Designing a nanobody against ATPase subunit F

The target is subunit F of the A1AO H+ ATPase from Thermoplasmatales. The site centers on a helix carrying N31, L34, R35, I36 and N38, flanked by F25 on a strand, K40 and K41 in a loop, and helical E59 and I62.

Target sequence: MNNICVIGERELITGFKLIGIGDAFEFKDKNDVLRIFNAKKYKYIFLSQSTERYFNENELNILKSSIDPLVIFVPMPGISEEESVFELAKRILGIDIGD

Starting nanobody: QVQLVESGGGLVQAGGSLRLACIASGRTDSITEMAWFRQAPGKEREFVAAIFFNIPLTYYGESVKGRFTISRDNAKNTVYLQMNRLKPEDTAVYFCAADTPDDAYEDLFNDLDFWGQGTQVTVSS

Modelled complex:
């Protein structure tokens, strides 16, 4: 899946790695996100929703209005529902997991 | 495959201004970001400013925010650093750098791909 990356907490990126997303980056700085976005390498960027608080309104508008790359904000799992990250990643990527 | 040439360095009095230029040549159509770094003798290289090519954003190191402005002239493949209210602490060799992310990203904190030779800025008291 070379058109897709994920950026976020260790738990989030581990979940996406388990379903085959190799380009997974732990979030450290909003400028790294903007650098990846600016490079136009990926079609889809899955970004932890918890990172929204680090961006100003202009930056968020740039990220949220883009269609290429498309930025998909993923709910933060690490507070109460860590196991749901794996299920969410499978659902988003269209992998039927059953029970 | 990208060559970067800095100019505009020199000696200036504290409180003065200086404008650096970085001219890019070679395979410039794949450049997505340009930046300025500086290094004083015996110190680590310090980030100064960066400008993105594909989104309208710039960002600055804390020590220069409000005093320095990075800008770009697309027609000339040139990035500028306007340095105002210079202090003796700004004395350093200033390097221009550029990123061409045609290759896979392997590290979010990686250095930029191409670097100039540097230009000396000296701020006297």
């Amino acid at each position: 899946m070379n058109n897709i990356c994920v950026i976020g907490e260790r738990e989030l990126i581990t979940g996406f790695k388990l379903i085959g997303i190799g380009d997974a980056f732990e979030f450290k700085d909003k400028n790294d996100v903007l650098r990846i976005f600016n490079a136009k390498k990926y079609k889809y960027i899955f970004l932890s929703q918890s990172t929204e608080r680090y961006f100003n309104e202009n930056e968020l508008n740039i990220l949220k209005s883009s269609i290429d790359p498309l930025v998909i904000f993923v709910p933060m799992p690490g507070i109460s529902e860590e196991e749901s990250v794996f299920e969410l990643a499978k659902r988003i990527l269209g992998i039927d997991i059953g029970d | 495959q990208v060559q970067l040439v800095e100019s505009g360095g020199g000696l200036v009095q504290a409180g003065g201004s200086l404008r650096l230029a970085c001219i890019a040549s070679g395979r410039t159509d794949s450049i997505t970001e340009m930046a300025w770094f500086r290094q004083a003798p015996g110190k680590e290289r310090e980030f100064v400013a960066a400008i993105f090519f594909n989104i309208p954003l710039t960002y600055y190191g804390e020590s220069v925010k409000g005093r320095f402005t990075i800008s770009r002239d697309n027609a000339k493949n040139t990035v500028y650093l306007q340095m105002n209210r210079l202090k003796p602490e700004d004395t350093a060799v200033y390097f221009c750098a550029a990123d061409t992310p045609d290759d896979a990203y392997e590290d979010l904190f990686n250095d930029l791909d191409f670097w100039g030779q540097g230009t000396q800025v000296t701020v006297s008291s």

Numbering is sequential along each chain, and swaps always refer to the binder. All structures and effects on binding described here come from computation, not experiment. Each candidate is made from the running best, initially the starting nanobody, and compared with it.

How does the F53L variant compare in predicted affinity? It falls far short. The binder's F53, in CDR2, only grazes the target's N38, yet with leucine no reliable pose emerges. So slight a contact does not explain the loss, though the ring may support the loop's shape.

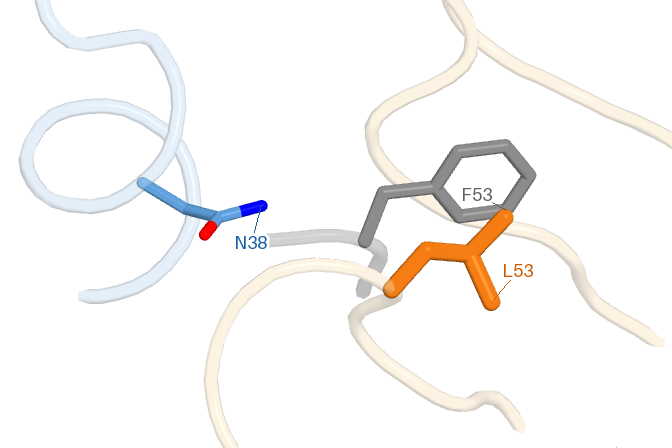
F53L near the target's N38, with the old side chain gray, the new one orange and target residues blue. Throughout, dashed lines are the polar contacts of just the one model drawn; the discussion ignores those that don't recur across predictions.

What would you expect from L57Y/A104L? Expect stronger binding, and this candidate becomes the running best. In CDR2, L57 lies against the target's L34, E59 and I62. Tyrosine gives up I62 but keeps the others and adds hydrogen bonds to the target's N31 and E59, as suits a ring with a polar tip. In CDR3, A104 hardly reaches the target's K41, whereas leucine packs against I36, A39 and K41. The binder's F109 loses contact with the target's D32. Either swap, or both, could account for the gain.

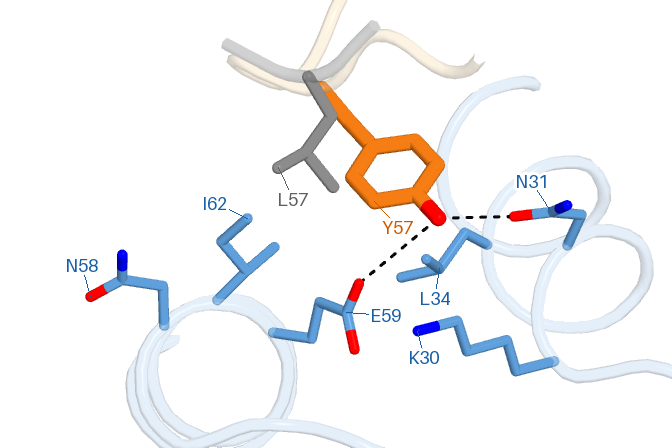
L57Y among the target's N31, L34, E59 and I62.

Does E106Y raise predicted binding? It doesn't; binding is about flat, and the swap is dropped. E106, in CDR3, has no lasting contact with the target. Tyrosine reaches the target's I36, but the binder's Y105 leaves the target's F25, so the changes may cancel.

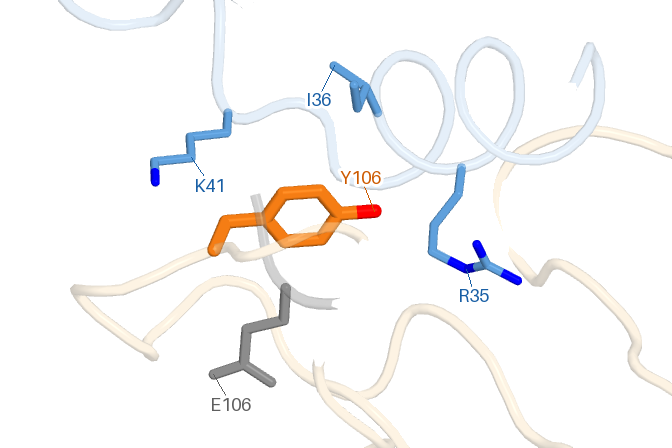
E106Y near the target's R35, I36 and K41, with the old binder overlaid on the new pose.

True or false: N54R/P56A changes predicted binding very little? False; it deteriorates. Arginine keeps the CDR2 asparagine's backbone-mediated hydrogen bonds to the target's N38 and its packing on N38 and K40. Alanine loses the proline's contact with the target's I62, and the binder's Y105 leaves the target's F25. Lost packing, a looser loop or a positive charge near K40 could each contribute, but the swaps are not separated.

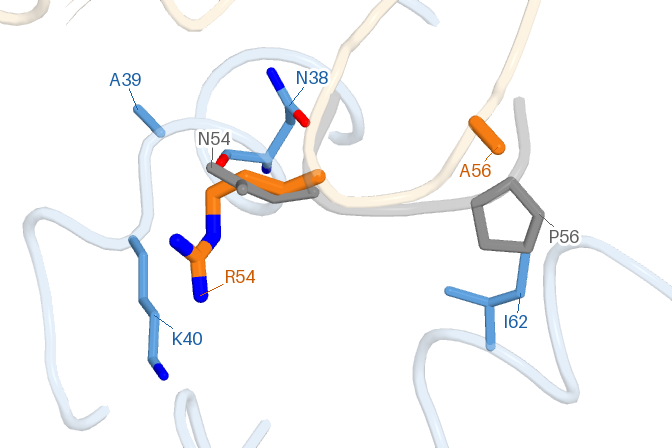
N54R/P56A beside the target's N38, K40 and I62.

How does L104D/F109Y compare with the running best? Its predicted affinity matches closely, and neither swap is kept. Aspartate sheds the leucine's packing on the target's I36, A39 and K41, only brushing K41. Nearby in CDR3, F109 has no steady contact, while tyrosine meets the target's D32 and hydrogen-bonds to the backbone of E26. The binder's Y105 also gains the target's K41. Gains may offset losses, or the leucine may matter little.

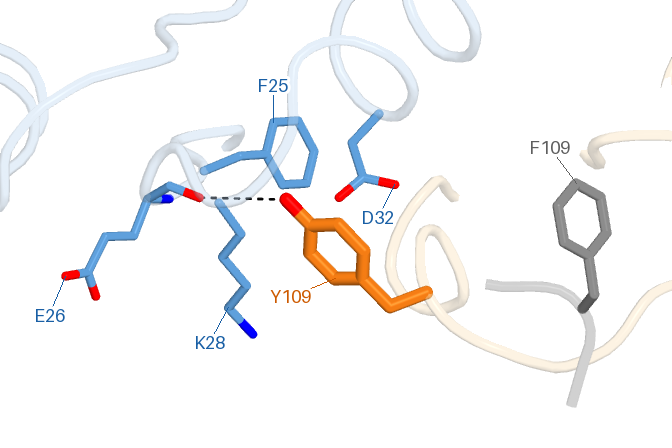
F109Y near the target's F25, E26 and D32, with the old binder overlaid on the new pose.

What would you expect from Y57S/Y59Q? Expect much weaker binding, with no dependable pose. Both CDR2 rings go at once: Y57, which bonds to the target's N31 and E59 and covers L34, and Y59, which rests on the target's N31 and hydrogen-bonds to R35. Serine and glutamine can form hydrogen bonds but probably cannot replace those broad surfaces.

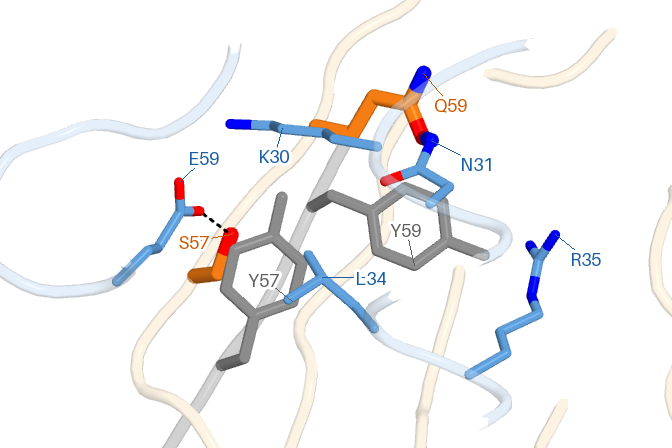
Y57S/Y59Q with the target's N31, L34, R35 and E59.

Does L108D raise predicted binding? It doesn't; binding stays about level. In the running best, this CDR3 leucine only skims the target's D32 and R35, and aspartate finds no steady partner. The binder's F109 gains the target's R35 while Y105 loses the target's F25. There seems to be little to lose at 108 in this design.

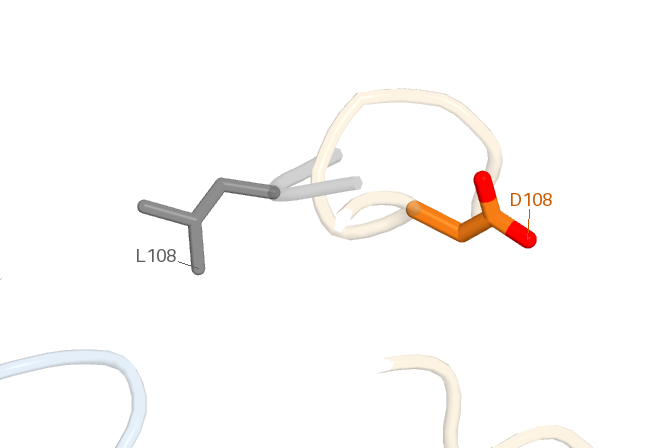
L108D, with the old binder overlaid on the new pose and no target residue close enough to draw.

True or false: F52Q changes predicted binding very little? False; it deteriorates sharply. F52, in CDR2, presses against the target's L34, R35 and N38, and glutamine yields no trustworthy pose. A polar amide is probably a poor cover for L34 and the hydrocarbon stretch of R35.

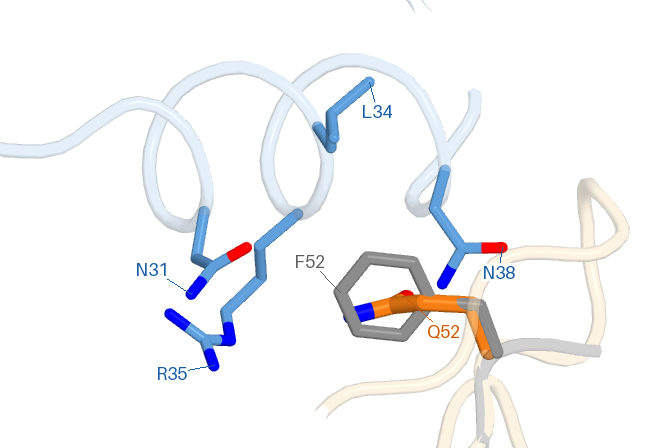
F52Q overlaid on the earlier pose, with the target's L34, R35 and N38.

How does F52L compare in predicted affinity? It outperforms the running best and takes its place. Leucine touches the same target residues, L34, R35 and N38, while the binder's Y59 gains packing on the target's R35 and Y105 on the target's K41. A smaller side chain that is still hydrophobic may let its neighbors settle closer.

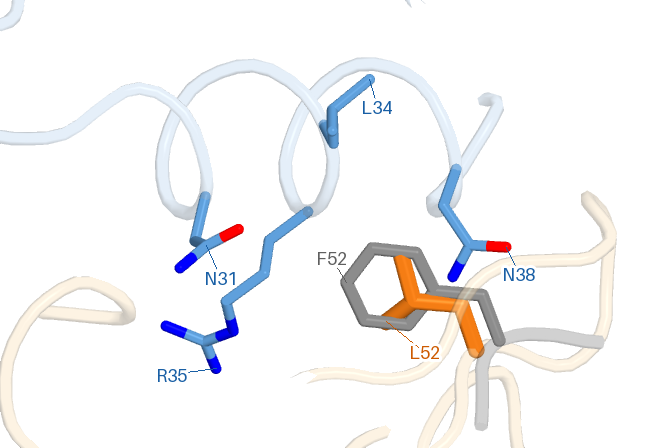
F52L against the target's L34, R35 and N38.

What would you expect from Y59R? Expect weaker binding. The binder's Y59 now packs on the target's N31 and R35. Arginine keeps N31 but brings a positive charge close to R35, which likely repels it. New contacts elsewhere, from the binder's F53 backbone to the target's N38 and from Y105 to the target's K41 and Y42, do not make up the difference.

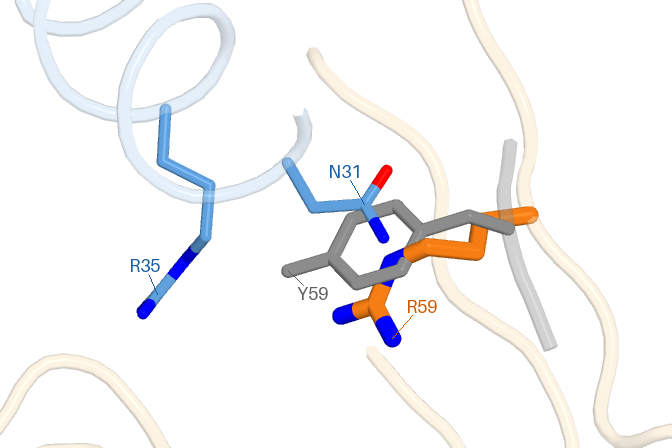
Y59R beside the target's N31 and R35.

Does Y59S raise predicted binding? It doesn't; it lowers it greatly. Serine scarcely reaches the target's N31 and loses R35, although the binder's F53 again gains a backbone hydrogen bond to the target's N38. Since serine fares worse than arginine, side-chain reach and packing seem to matter here even more than charge.

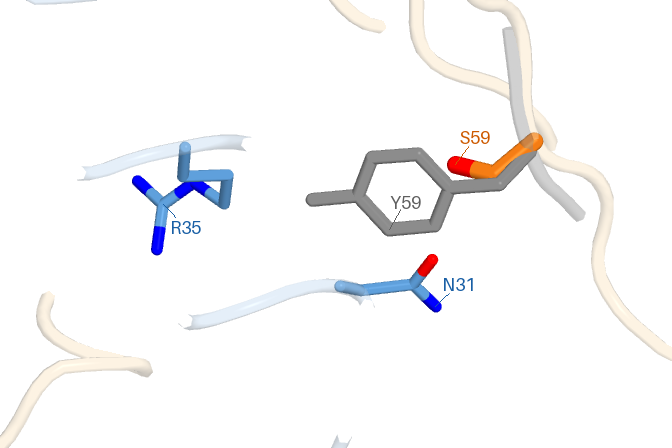
Y59S beside the target's N31 and R35.

True or false: with L52 now in place, E106Y changes predicted binding very little? True, and the swap is left out. This time neither glutamate nor tyrosine holds a contact with the target, and the binder's Y105 slips off the target's K41. Position 106 appears peripheral.

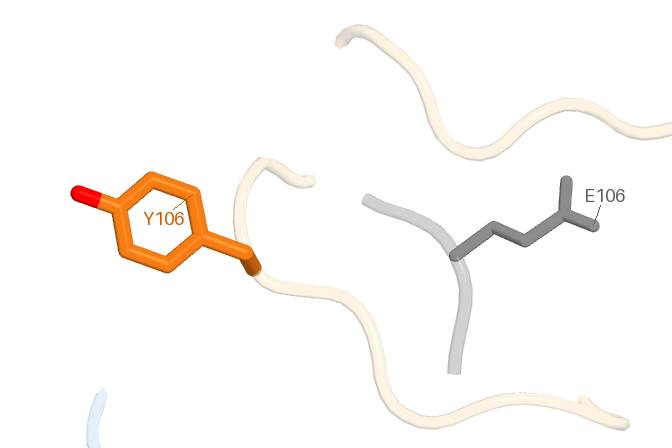
E106Y, with the old binder overlaid on the new pose and no target residue within drawing range.

How does D99E compare with the running best? Its predicted affinity is about the same, so aspartate stays. D99, in CDR3, forms a salt bridge with the target's R35, which the longer glutamate only brushes. The binder's Y57 also loses packing on the target's N31. The contacts do not explain the tolerance, though the retained negative charge may help.

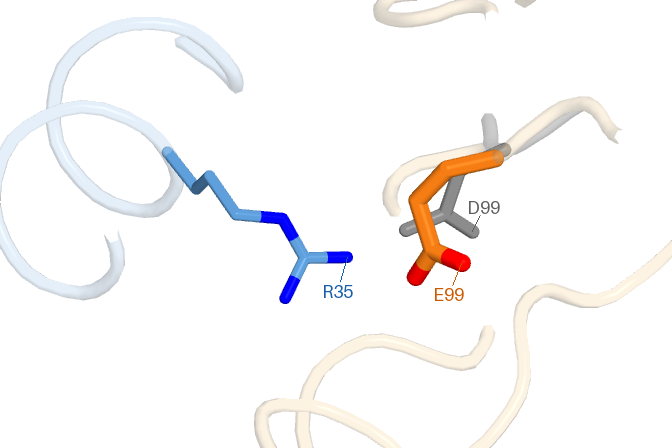
D99E near the target's R35.

What would you expect from Y105S/D111N? Expect roughly unchanged binding, and neither CDR3 swap is kept. Serine loses the tyrosine's packing on the target's K41 and just grazes F25, while position 111 has no stable contact before or after. The binder's L108 picks up the target's D32. This stretch of loop seems able to trade one contact for another.

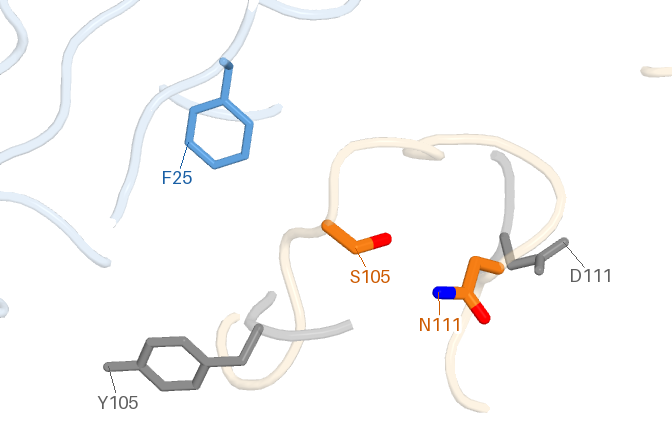
Y105S/D111N near the target's F25, with the old binder overlaid on the new pose.

Does L52S raise predicted binding? It doesn't; it lowers it drastically. Replacing the leucine that covers the target's L34, R35 and N38 leaves no credible pose. Together with the glutamine result, this suggests that position 52 needs hydrophobic bulk.

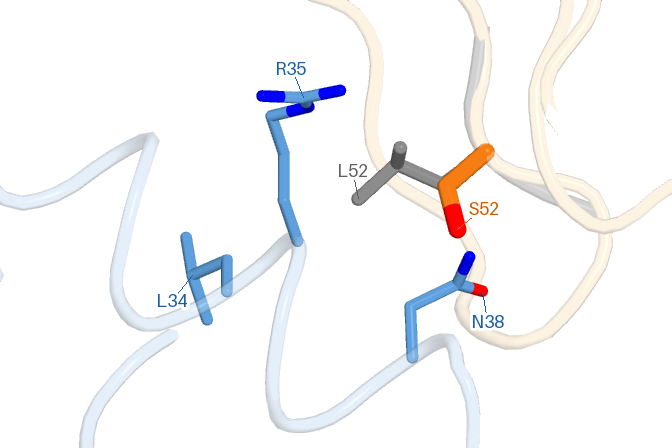
L52S overlaid on the earlier pose, with the target's L34, R35 and N38.

True or false: L52F/L108I changes predicted binding very little? False; it deteriorates. Phenylalanine still meets the target's L34, R35 and N38, but the binder's Y59 loses its packing on R35. L108, which here packs on the target's I36 and bonds to R35 through the backbone, gives way to an isoleucine with no steady contact. The loss fits the earlier preference for leucine at 52, though L108I may contribute.

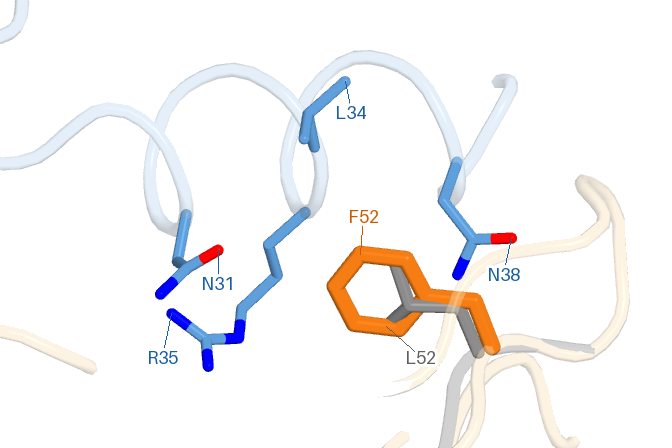
L52F against the target's L34, R35 and N38.

The best design overall carries F52L/L57Y/A104L. It is predicted to bind far better than the starting nanobody, with moderate confidence in the modelled interface.

Final sequence: QVQLVESGGGLVQAGGSLRLACIASGRTDSITEMAWFRQAPGKEREFVAAILFNIPYTYYGESVKGRFTISRDNAKNTVYLQMNRLKPEDTAVYFCAADTPDDLYEDLFNDLDFWGQGTQVTVSS

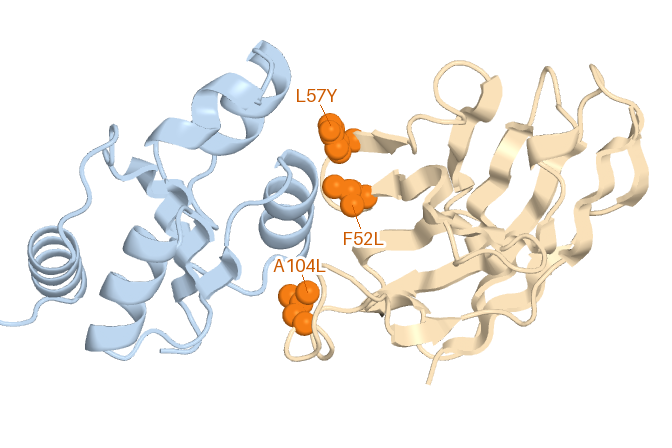
The final complex, with the target pale blue, the binder pale orange and the changed side chains as orange spheres.

The predictions favor a binder whose CDR2 covers the target's helix from N31 to N38. Binder position 52 wants a hydrophobic side chain over the target's L34, R35 and N38, with leucine ahead of phenylalanine and polar glutamine or serine to be avoided. Position 59 wants tyrosine against the target's N31 and R35, rather than a short or positively charged residue. Tyrosine at 57, bonding to the target's N31 and E59, is also favored, although it is never tested alone. The binder's F53 is worth keeping, as is the N54/P56 pair.

In the final model, the binder's T32, N54 and I55 hold the target's N38 through backbone hydrogen bonds, and E33 and D99 form salt bridges with the target's R35. CDR3, which meets the target's F25, I36 and K41, is more forgiving: its contacts shift between candidates, and the swaps confined to it barely move predicted binding.